# Fitting a nanobody to the strands and loops of a bacterial PC4-like domain

A surface crowded with charged side chains is awkward to bind. Burying those groups strips away their water, so a binder has to supply replacement partners while finding enough nonpolar surface to pack against. The site here, on a bacterial protein containing a transcriptional coactivator p15 (PC4) C-terminal domain, posed that problem: its strands mixed acidic, basic and aromatic residues, and its loops were rich in lysine.

Target sequence: MRFEFERSATEKLVIEDTEYKGRELVTLRIYFLADNEEWLPTKKGVTFKREQLEEVLAALTKIKNGG

Starting nanobody (VHH): QVQLVESGGGLVQAGGSLRLSCAASGRTDSVFAYGWFRQAQGKEREFVATIVVINGRTYYTNSVKGRFTISRDDATNTVYLQMNSLKPEDTAIYYCAAFPDGSDTPVSGMSDDDYWGQGTQVTVSS

Predicted structure:
């Protein structure tokens, strides 16, 4: 699954899952629109194991509710 | 912390093929993507191709699409560039790069956090 969130005309946040070496991973990464109109990944991102999703969601829920 | 050693360069006639290799070692678990860049005499180093480690997606500069293929063998942590239908304008020093997370730079650009090999010369004669 892949989800995209616009940040600007030339940047988007991409959240996606993937499998690597038998492990399920989740990636959050900034993509940049290059001059040839292709979206390229930037070096700004983080990848974590799917097992950590409950902790990440709990933290995001607290941030949302405390705001 | 990441060492990169290129090999496979040489002299080839136009229309020929070469396969470059890049052996990666050290703290490679922090590398999200590997790439090939090239530098022709008198020019800036330029993006050629990138492969993302965990999903295998590849990206190419327009002038090499359909002719060059980047790939990676995970077991040996070796990155390859298969270069087919070579042209004299492909003549350059080819550099392997490793991209850790940290900078805002796209994989087509360079940052201070990137790791580089020493390069291998590719010369394409007419």
């Amino acid at each position: 699954m892949r989800f995209e969130f616009e940040r600007s005309a030339t940047e988007k946040l991409v959240i996606e899952d993937t499998e690597y070496k038998g492990r399920e991973l989740v990636t959050l990464r900034i993509y940049f629109l290059a001059d040839n109109e292709e979206w390229l990944p930037t070096k700004k991102g983080v990848t974590f194991k799917r097992e950590q999703l409950e902790e990440v969601l709990a933290a995001l829920t607290k941030i949302k509710n405390g705001g | 912390q990441v060492q990169l050693v290129e090999s496979g360069g040489g002299l080839v006639q136009a229309g020929g093929s070469l396969r470059l290799s890049c052996a990666a070692s050290g703290r490679t678990d922090s590398v999200f993507a590997y790439g090939w860049f090239r530098q022709a005499q008198g020019k800036e180093r330029e993006f050629v191709a990138t492969i993302v480690v965990i999903n295998g997606r590849t990206y190419y500069t327009n002038s090499v699409k359909g002719r060059f293929t980047i790939s990676r063998d995970d077991a040996t942590n070796t990155v390859y560039l298969q270069m087919n239908s070579l042209k004299p304008e492909d003549t350059a020093i080819y550099y392997c790069a490793a991209f850790p997370d940290g900078s805002d730079t796209p994989v087509s650009g360079m940052s201070d956090d990137d790791y580089w090999g020493q390069g291998t010369q590719v010369t394409v004669s007419s």

Residues are numbered sequentially along each chain, without an antibody numbering scheme. No assay was run: every structure was predicted, and every outcome reflects a computed score for the interface.

In the starting model, the binder's CDR3 loop ran along target P41 to K44, making backbone hydrogen bonds, while its aspartates paired with target R29, K43 and K44. CDR1 supplied a phenylalanine beside that stretch, and CDR2 reached the strand residues around target Y20. A script chose the changes, all in the binder, and each variant was compared with the working design, the best found up to then.

## 1. D101E + S103I

D101E + S103I was predicted to be strongly deleterious. In CDR3, D101 had formed a salt bridge with target R29, and S103 a backbone hydrogen bond with target K44. The variant could not be placed reliably on the target. Glutamate keeps the charge but reaches farther, and isoleucine adds branched bulk, so either might have disturbed the loop.

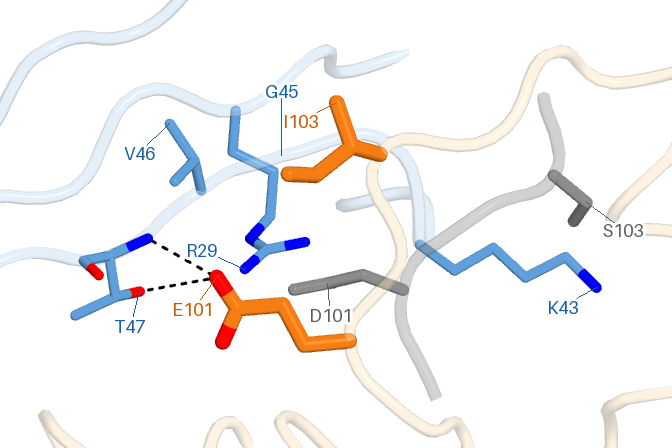
D101E + S103I near target R29, K43 and G45 to T47, with old side chains in gray, new ones in orange and target residues in blue. Dashes in these pictures mark polar contacts in a single prediction; the text goes by what most predictions agree on, which may be fewer bonds.

## 2. D101Q + G109N

With D101Q + G109N, predicted binding was much weaker. Glutamine removed the charge facing target R29 and lengthened the side chain. Asparagine replaced a CDR3 glycine whose backbone had hydrogen-bonded to target K43. No dependable model of the complex emerged to separate the two effects.

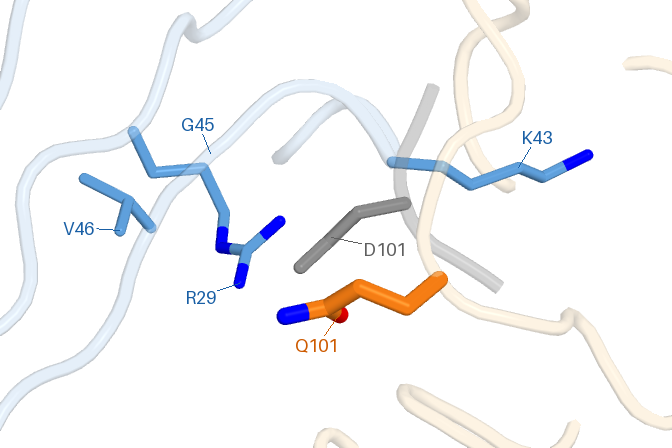
D101Q beside target R29, K43, G45 and V46.

## 3. N55F + F99L

N55F + F99L was predicted to be neutral and was not kept. In CDR2, N55 had only grazed target E16 and T18, whereas phenylalanine packed against both and against T27. In CDR3, leucine preserved the contact of F99 with target K43. However, binder F32 lost its packing on target T42 and K43, and binder I54 on T18, so gains and losses may have cancelled.

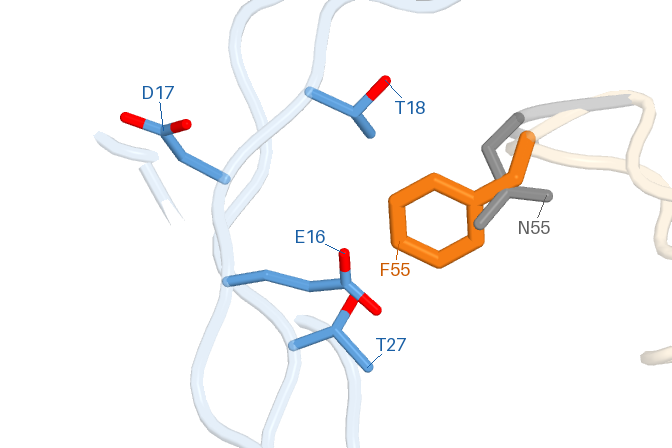
N55F with target E16, D17, T18 and T27.

## 4. F32Y + S108R

F32Y + S108R was far inferior by the score. Binder F32 had nestled among target R29, P41, T42 and K43, while S108 in CDR3 only brushed target L40. The binding arrangement became uncertain. An added hydroxyl might have crowded the ring's site, or arginine might have been unwelcome near the basic target loop.

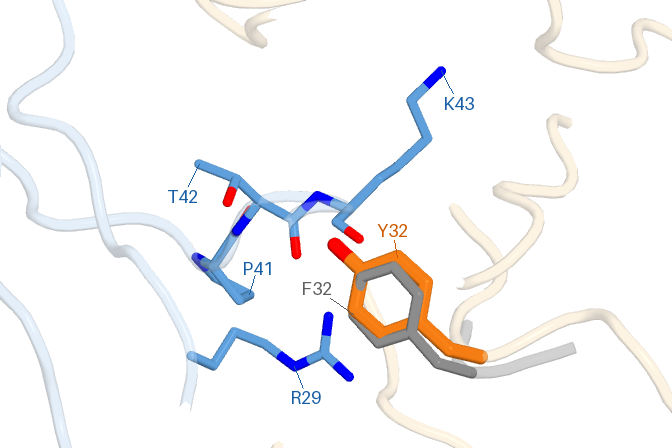
Binder F32Y among target R29, P41, T42 and K43.

## 5. F99P

F99P alone made predicted binding much weaker. The phenylalanine had rested against target K43, and with proline there was no convincing docked structure. Since leucine had been tolerated in variant 3, the aromatic ring seemed dispensable. More likely, proline offered too little reach or distorted the backbone at the base of CDR3.

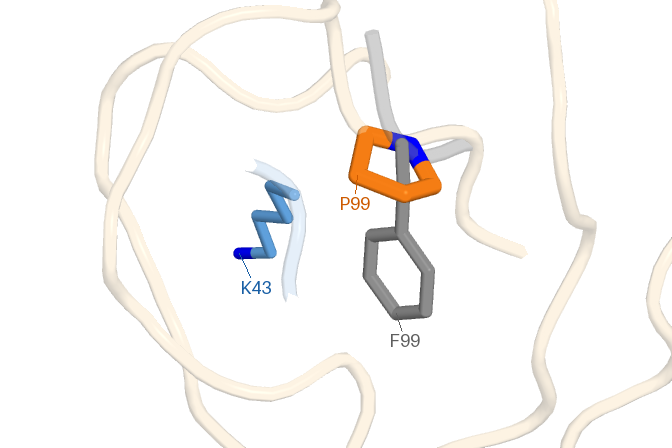
F99P next to target K43.

## 6. I54S

I54S was predicted to be beneficial and became the working design. This CDR2 isoleucine had packed against target T18, Y20 and L25. Serine gave up that packing, and a backbone hydrogen bond to T18 appeared.

The neighbors shifted too. Binder N55 settled against T18, and binder R72 gained a backbone hydrogen bond with target K21, although it also approached the like-charged target R23. Binder V53 lost its packing on Y20, D74 its hydrogen bond to Y20, and R57 its salt bridge with target E16. The smaller residue apparently let the loop reseat, but this mixed exchange does not clearly explain the gain.

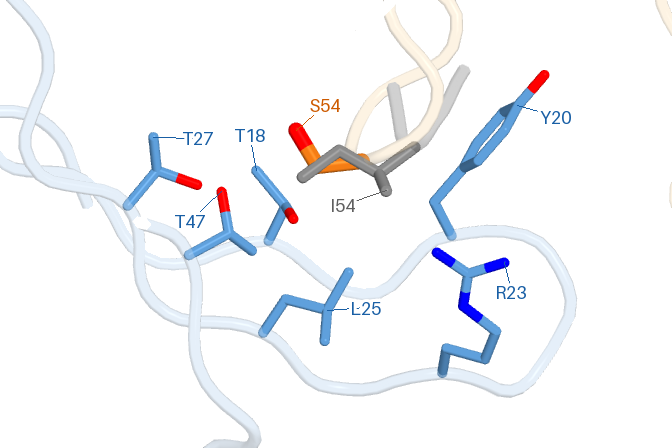
I54S facing target T18, Y20, L25 and nearby residues.

## 7. F32A + N55R

Predicted binding was far weaker for F32A + N55R. Alanine removed the CDR1 ring that had lain against the target, and arginine put a long, charged side chain where N55 had packed on target T18. The model found no secure placement. Losing the ring is a plausible cause, though its effect was not isolated.

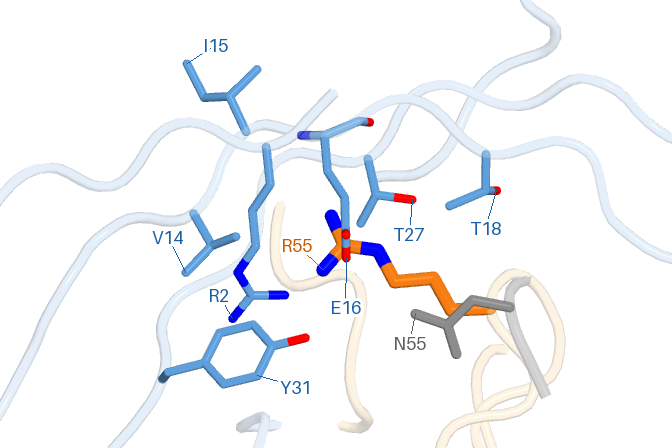
N55R, laid onto the earlier design's pose, near target R2, E16, T18 and T27.

## 8. S54T + Y59E

S54T + Y59E proved far inferior by the score. Binder S54 had made the backbone hydrogen bond to target T18, and Y59, also in CDR2, had covered target L40 and P41. The variant's position on the target was unresolved. Threonine is a modest step from serine, so suspicion falls more on placing a carboxylate against that nonpolar pair.

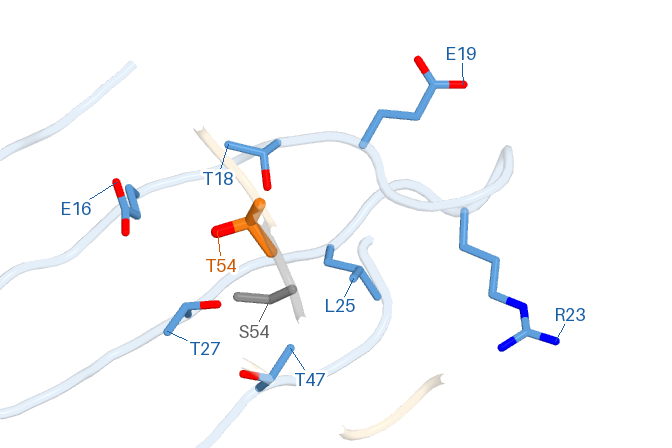
S54T near target T18, L25, T27 and T47.

## 9. G102K + S103T

The pair G102K + S103T was predicted to be highly deleterious. These CDR3 residues had bonded backbone to backbone with target K43 and K44, and no trustworthy complex was predicted once they changed. Such bonds depend on loop shape. Replacing a flexible glycine or branching the serine could have altered it, and lysine also brought positive charge toward the target's lysines.

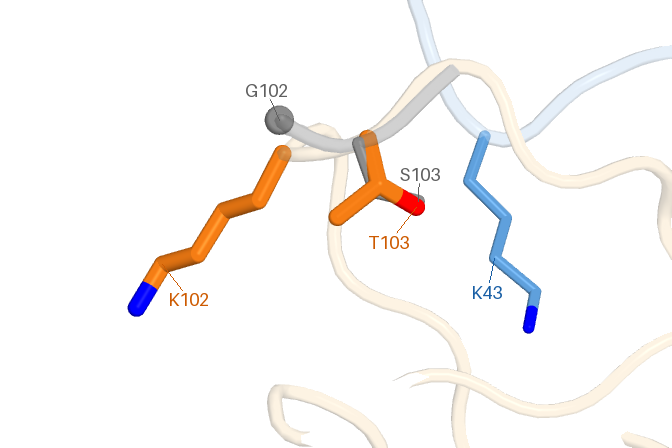
G102K + S103T alongside target K43.

## 10. P106V

P106V by itself gave much weaker predicted binding. This CDR3 proline had packed on the target's F32, and the valine variant lacked a well-defined bound position. Valine is similar in size and also nonpolar, which suggests that proline's ring shape or its restraint on the backbone mattered.

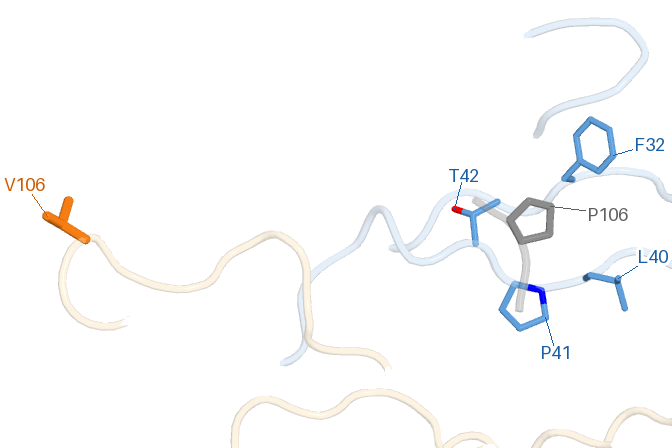
P106V, laid onto the earlier design's pose, beside target F32 and L40 to T42.

## 11. S54W + T105Q

For S54W + T105Q, predicted binding was again much weaker. Binder S54 had hydrogen-bonded to target T18 and T105 to target K43, both through the backbone. No reliable arrangement was found. Tryptophan may have been too large for a site that had accommodated serine and isoleucine, although the glutamine could also have contributed.

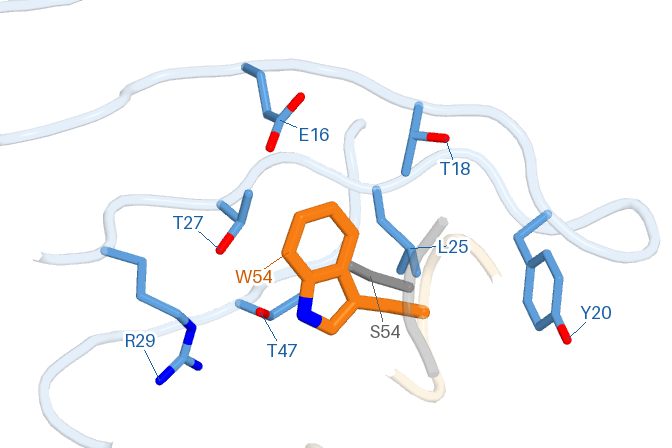
S54W among target T18, Y20, L25, T27 and R29.

## 12. G56E + G109Q

G56E + G109Q was inferior by the score. In CDR2, G56 had lightly touched target Y20, and glutamate found no lasting partner. Q109 retained the backbone hydrogen bond to target K43. Binder R57 regained its salt bridge with target E16, while binder R72 moved away from target K21 and R23. Those shifts hint at a disturbance around CDR2, without establishing which change was responsible.

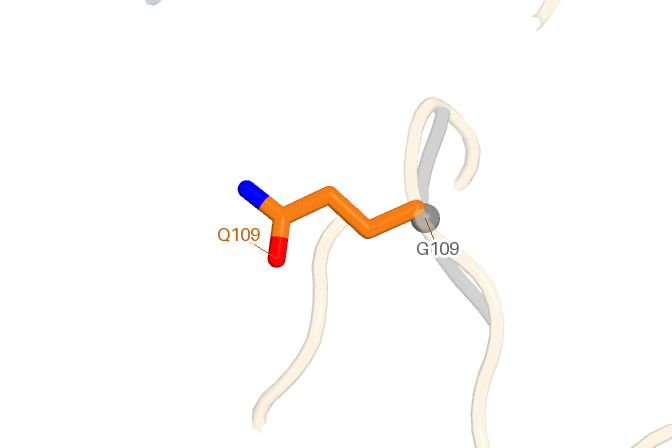
G109Q, with no target residue close enough to be drawn.

## 13. Y59F + P100T

Y59F + P100T was predicted to be deleterious. Phenylalanine still packed on target L40 and P41, and threonine in CDR3, like the proline before it, made only glancing contact with target K43. The contacts did not explain the decline. The missing hydroxyl or a looser loop might have been responsible.

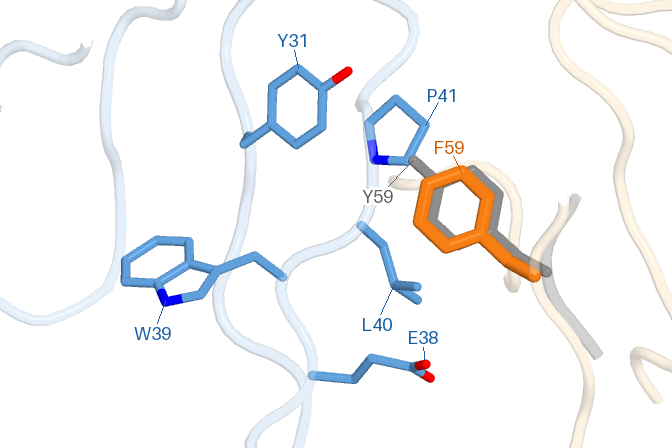
Y59F against target L40 and P41, with Y31, E38 and W39 nearby.

## 14. D101N + T105K

With D101N + T105K, predicted binding was stronger, and both changes entered the working design. D101 had formed a salt bridge with target R29 and packed on G45, whereas asparagine met R29 with a neutral hydrogen bond. K105 kept threonine's backbone bond to target K43.

Elsewhere, binder S111 gained a hydrogen bond to K43, and binder R57 recovered its salt bridge with target E16. Binder S54 lost its bond to target T18, and D104 its salt bridge with target K44. Neither change can take sole credit. Still, asparagine matches aspartate's length, unlike the residues in variants 1 and 2, so reach may have mattered more than charge at position 101.

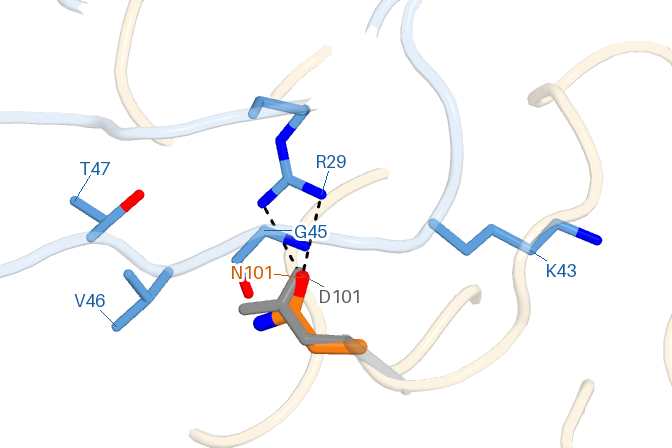
D101N beside target R29, K43 and G45 to T47.

## 15. Y59R + S108A

Y59R + S108A scored as far inferior. Arginine replaced the binder ring lying on target L40 and P41, while alanine trimmed a serine that had hardly reached L40. The complex could not be modelled with confidence. Taken with variant 8, this suggested that either charge at position 59 was a poor match for the patch, although both tests included a second change.

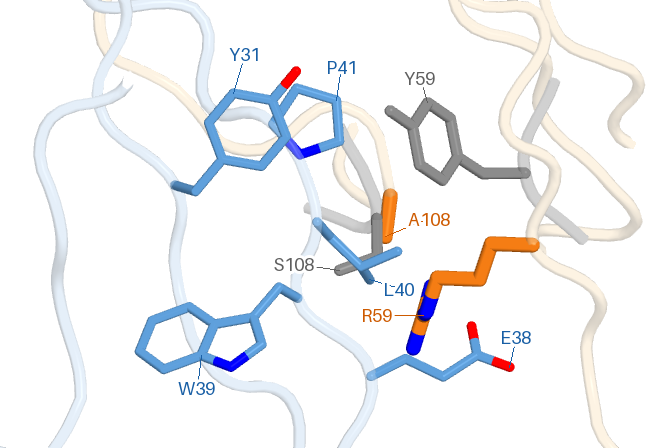
Y59R + S108A near target Y31 and E38 to P41.

## 16. P100K + S103Y

P100K + S103Y left predicted binding much weaker. Binder P100 had sat at the edge of target K43, while S103 had packed on K43 and bonded to the backbone of K44. No settled binding mode remained. Every enlargement of S103 had now accompanied a large drop, consistent with limited room, but losing proline or adding lysine could also have hurt.

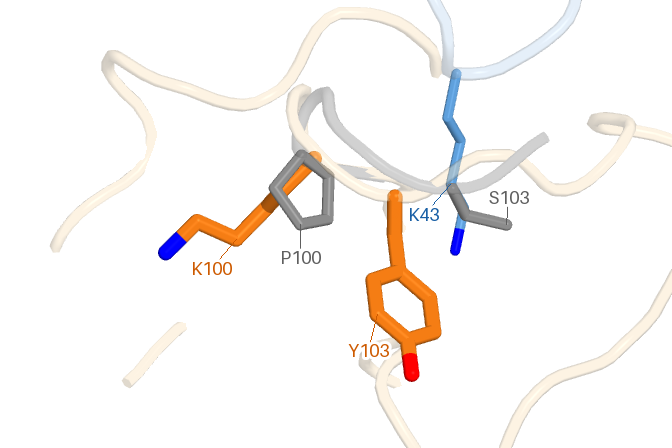
P100K + S103Y around target K43.

## 17. S54I + G109E

S54I + G109E was superior by the score and became the working design. By this stage, binder S54 only skimmed the target's strands. The restored isoleucine packed on target T18, Y20 and L25, and binder V53 and D74 recovered their contacts with Y20, although N55 left T18. E109 preserved the backbone hydrogen bond to target K43.

Glutamate may have suited the basic surroundings, but it formed no salt bridge with the target. As for reversing variant 6, serine had already lost its bond to T18, so packing may now have been the better option. Alternatively, the gain may have come from glutamate alone.

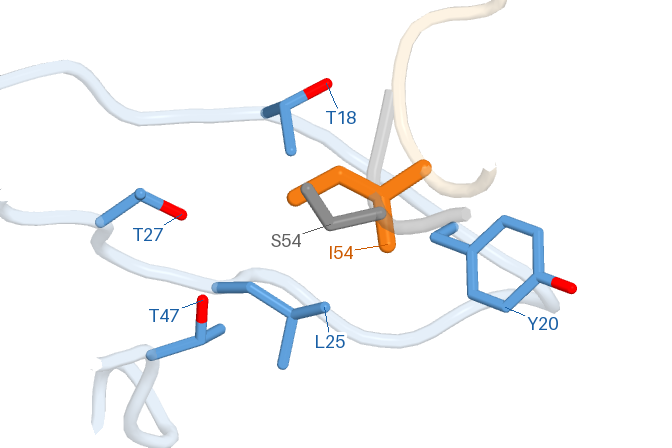
S54I against target T18, Y20 and L25, with T27 and T47 nearby.

## 18. D104S + E109P

D104S + E109P was predicted to be severely deleterious. Binder D104 had been only loosely in touch with target T42 and K44, while E109 had made the backbone bond to K43. The prediction gave no credible placement. Glycine, glutamine and glutamate had all supported that bond, and proline, which lacks an amide hydrogen and restricts the backbone, may have broken it. Both changes also removed negative charge.

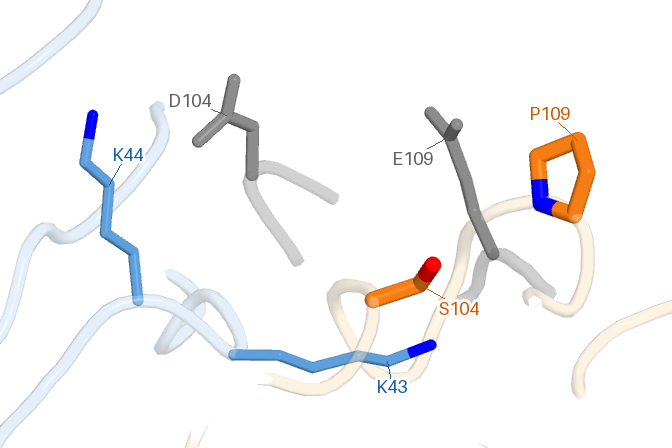
D104S + E109P, laid onto the earlier design's pose, near target K43 and K44.

## 19. P106W

The single change P106W was far inferior by the score. Proline had still been packing on target F32, and tryptophan left the binder without a clear position. With valine also deleterious, nonpolar character was evidently insufficient. Proline probably supplied a particular fit or helped shape the loop.

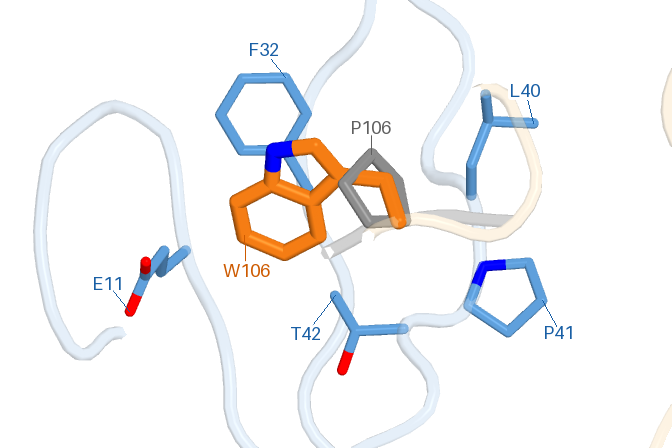
P106W near target E11, F32 and L40 to T42.

## What this target wants from a binder

The best design overall was variant 17. It differed from the start by D101N + T105K + G109E, with position 54 back at isoleucine. Its predicted binding was much stronger than the starting design's, and its modelled interface was moderately confident.

Final sequence: QVQLVESGGGLVQAGGSLRLSCAASGRTDSVFAYGWFRQAQGKEREFVATIVVINGRTYYTNSVKGRFTISRDDATNTVYLQMNSLKPEDTAIYYCAAFPNGSDKPVSEMSDDDYWGQGTQVTVSS

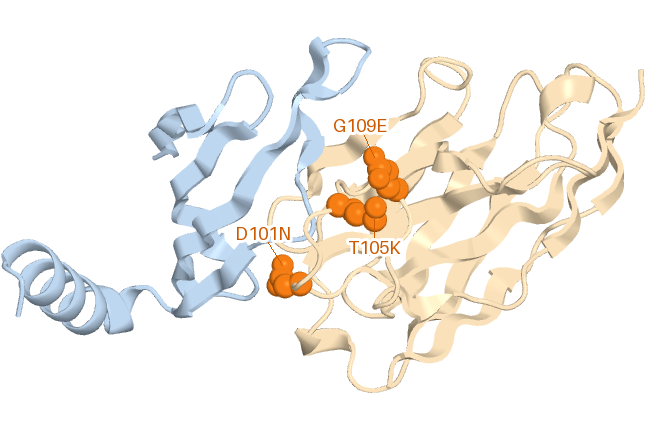
The final complex, with the target in pale blue, the binder in pale orange and side chains that differ from the start as orange spheres.

The predictions favored a CDR3 shaped to follow the backbone of target P41 to K44. Binder G102, S103, K105 and V107 made those backbone bonds, with target K43 as the hub, also held by binder E109, S111 and the salt bridge from D114. The favored loop had small residues at 102 and 103, a short polar partner for target R29 at 101, a sizeable hydrophobic residue at 99, and proline at 106 against target F32.

Around that loop, the models favored phenylalanine at binder position 32 against target R29 and K43, and tyrosine at 59 over target L40 and P41. Position 54 could take serine or isoleucine, with the final design using isoleucine to cover target T18, Y20 and L25. At the edges, binder R57, K65 and D74 paired with target E16, E38 and K21, respectively.

The clearest things to avoid, on the evidence of single changes, were replacing P106 and putting proline at 99. Paired changes argued more tentatively against altering binder F32, placing a charge at 59, lengthening 101, enlarging 102 or 103, and introducing tryptophan at 54 or proline at 109. Overall, the predictions favored preserving the loop's shape and backbone pairing over maximizing its salt bridges.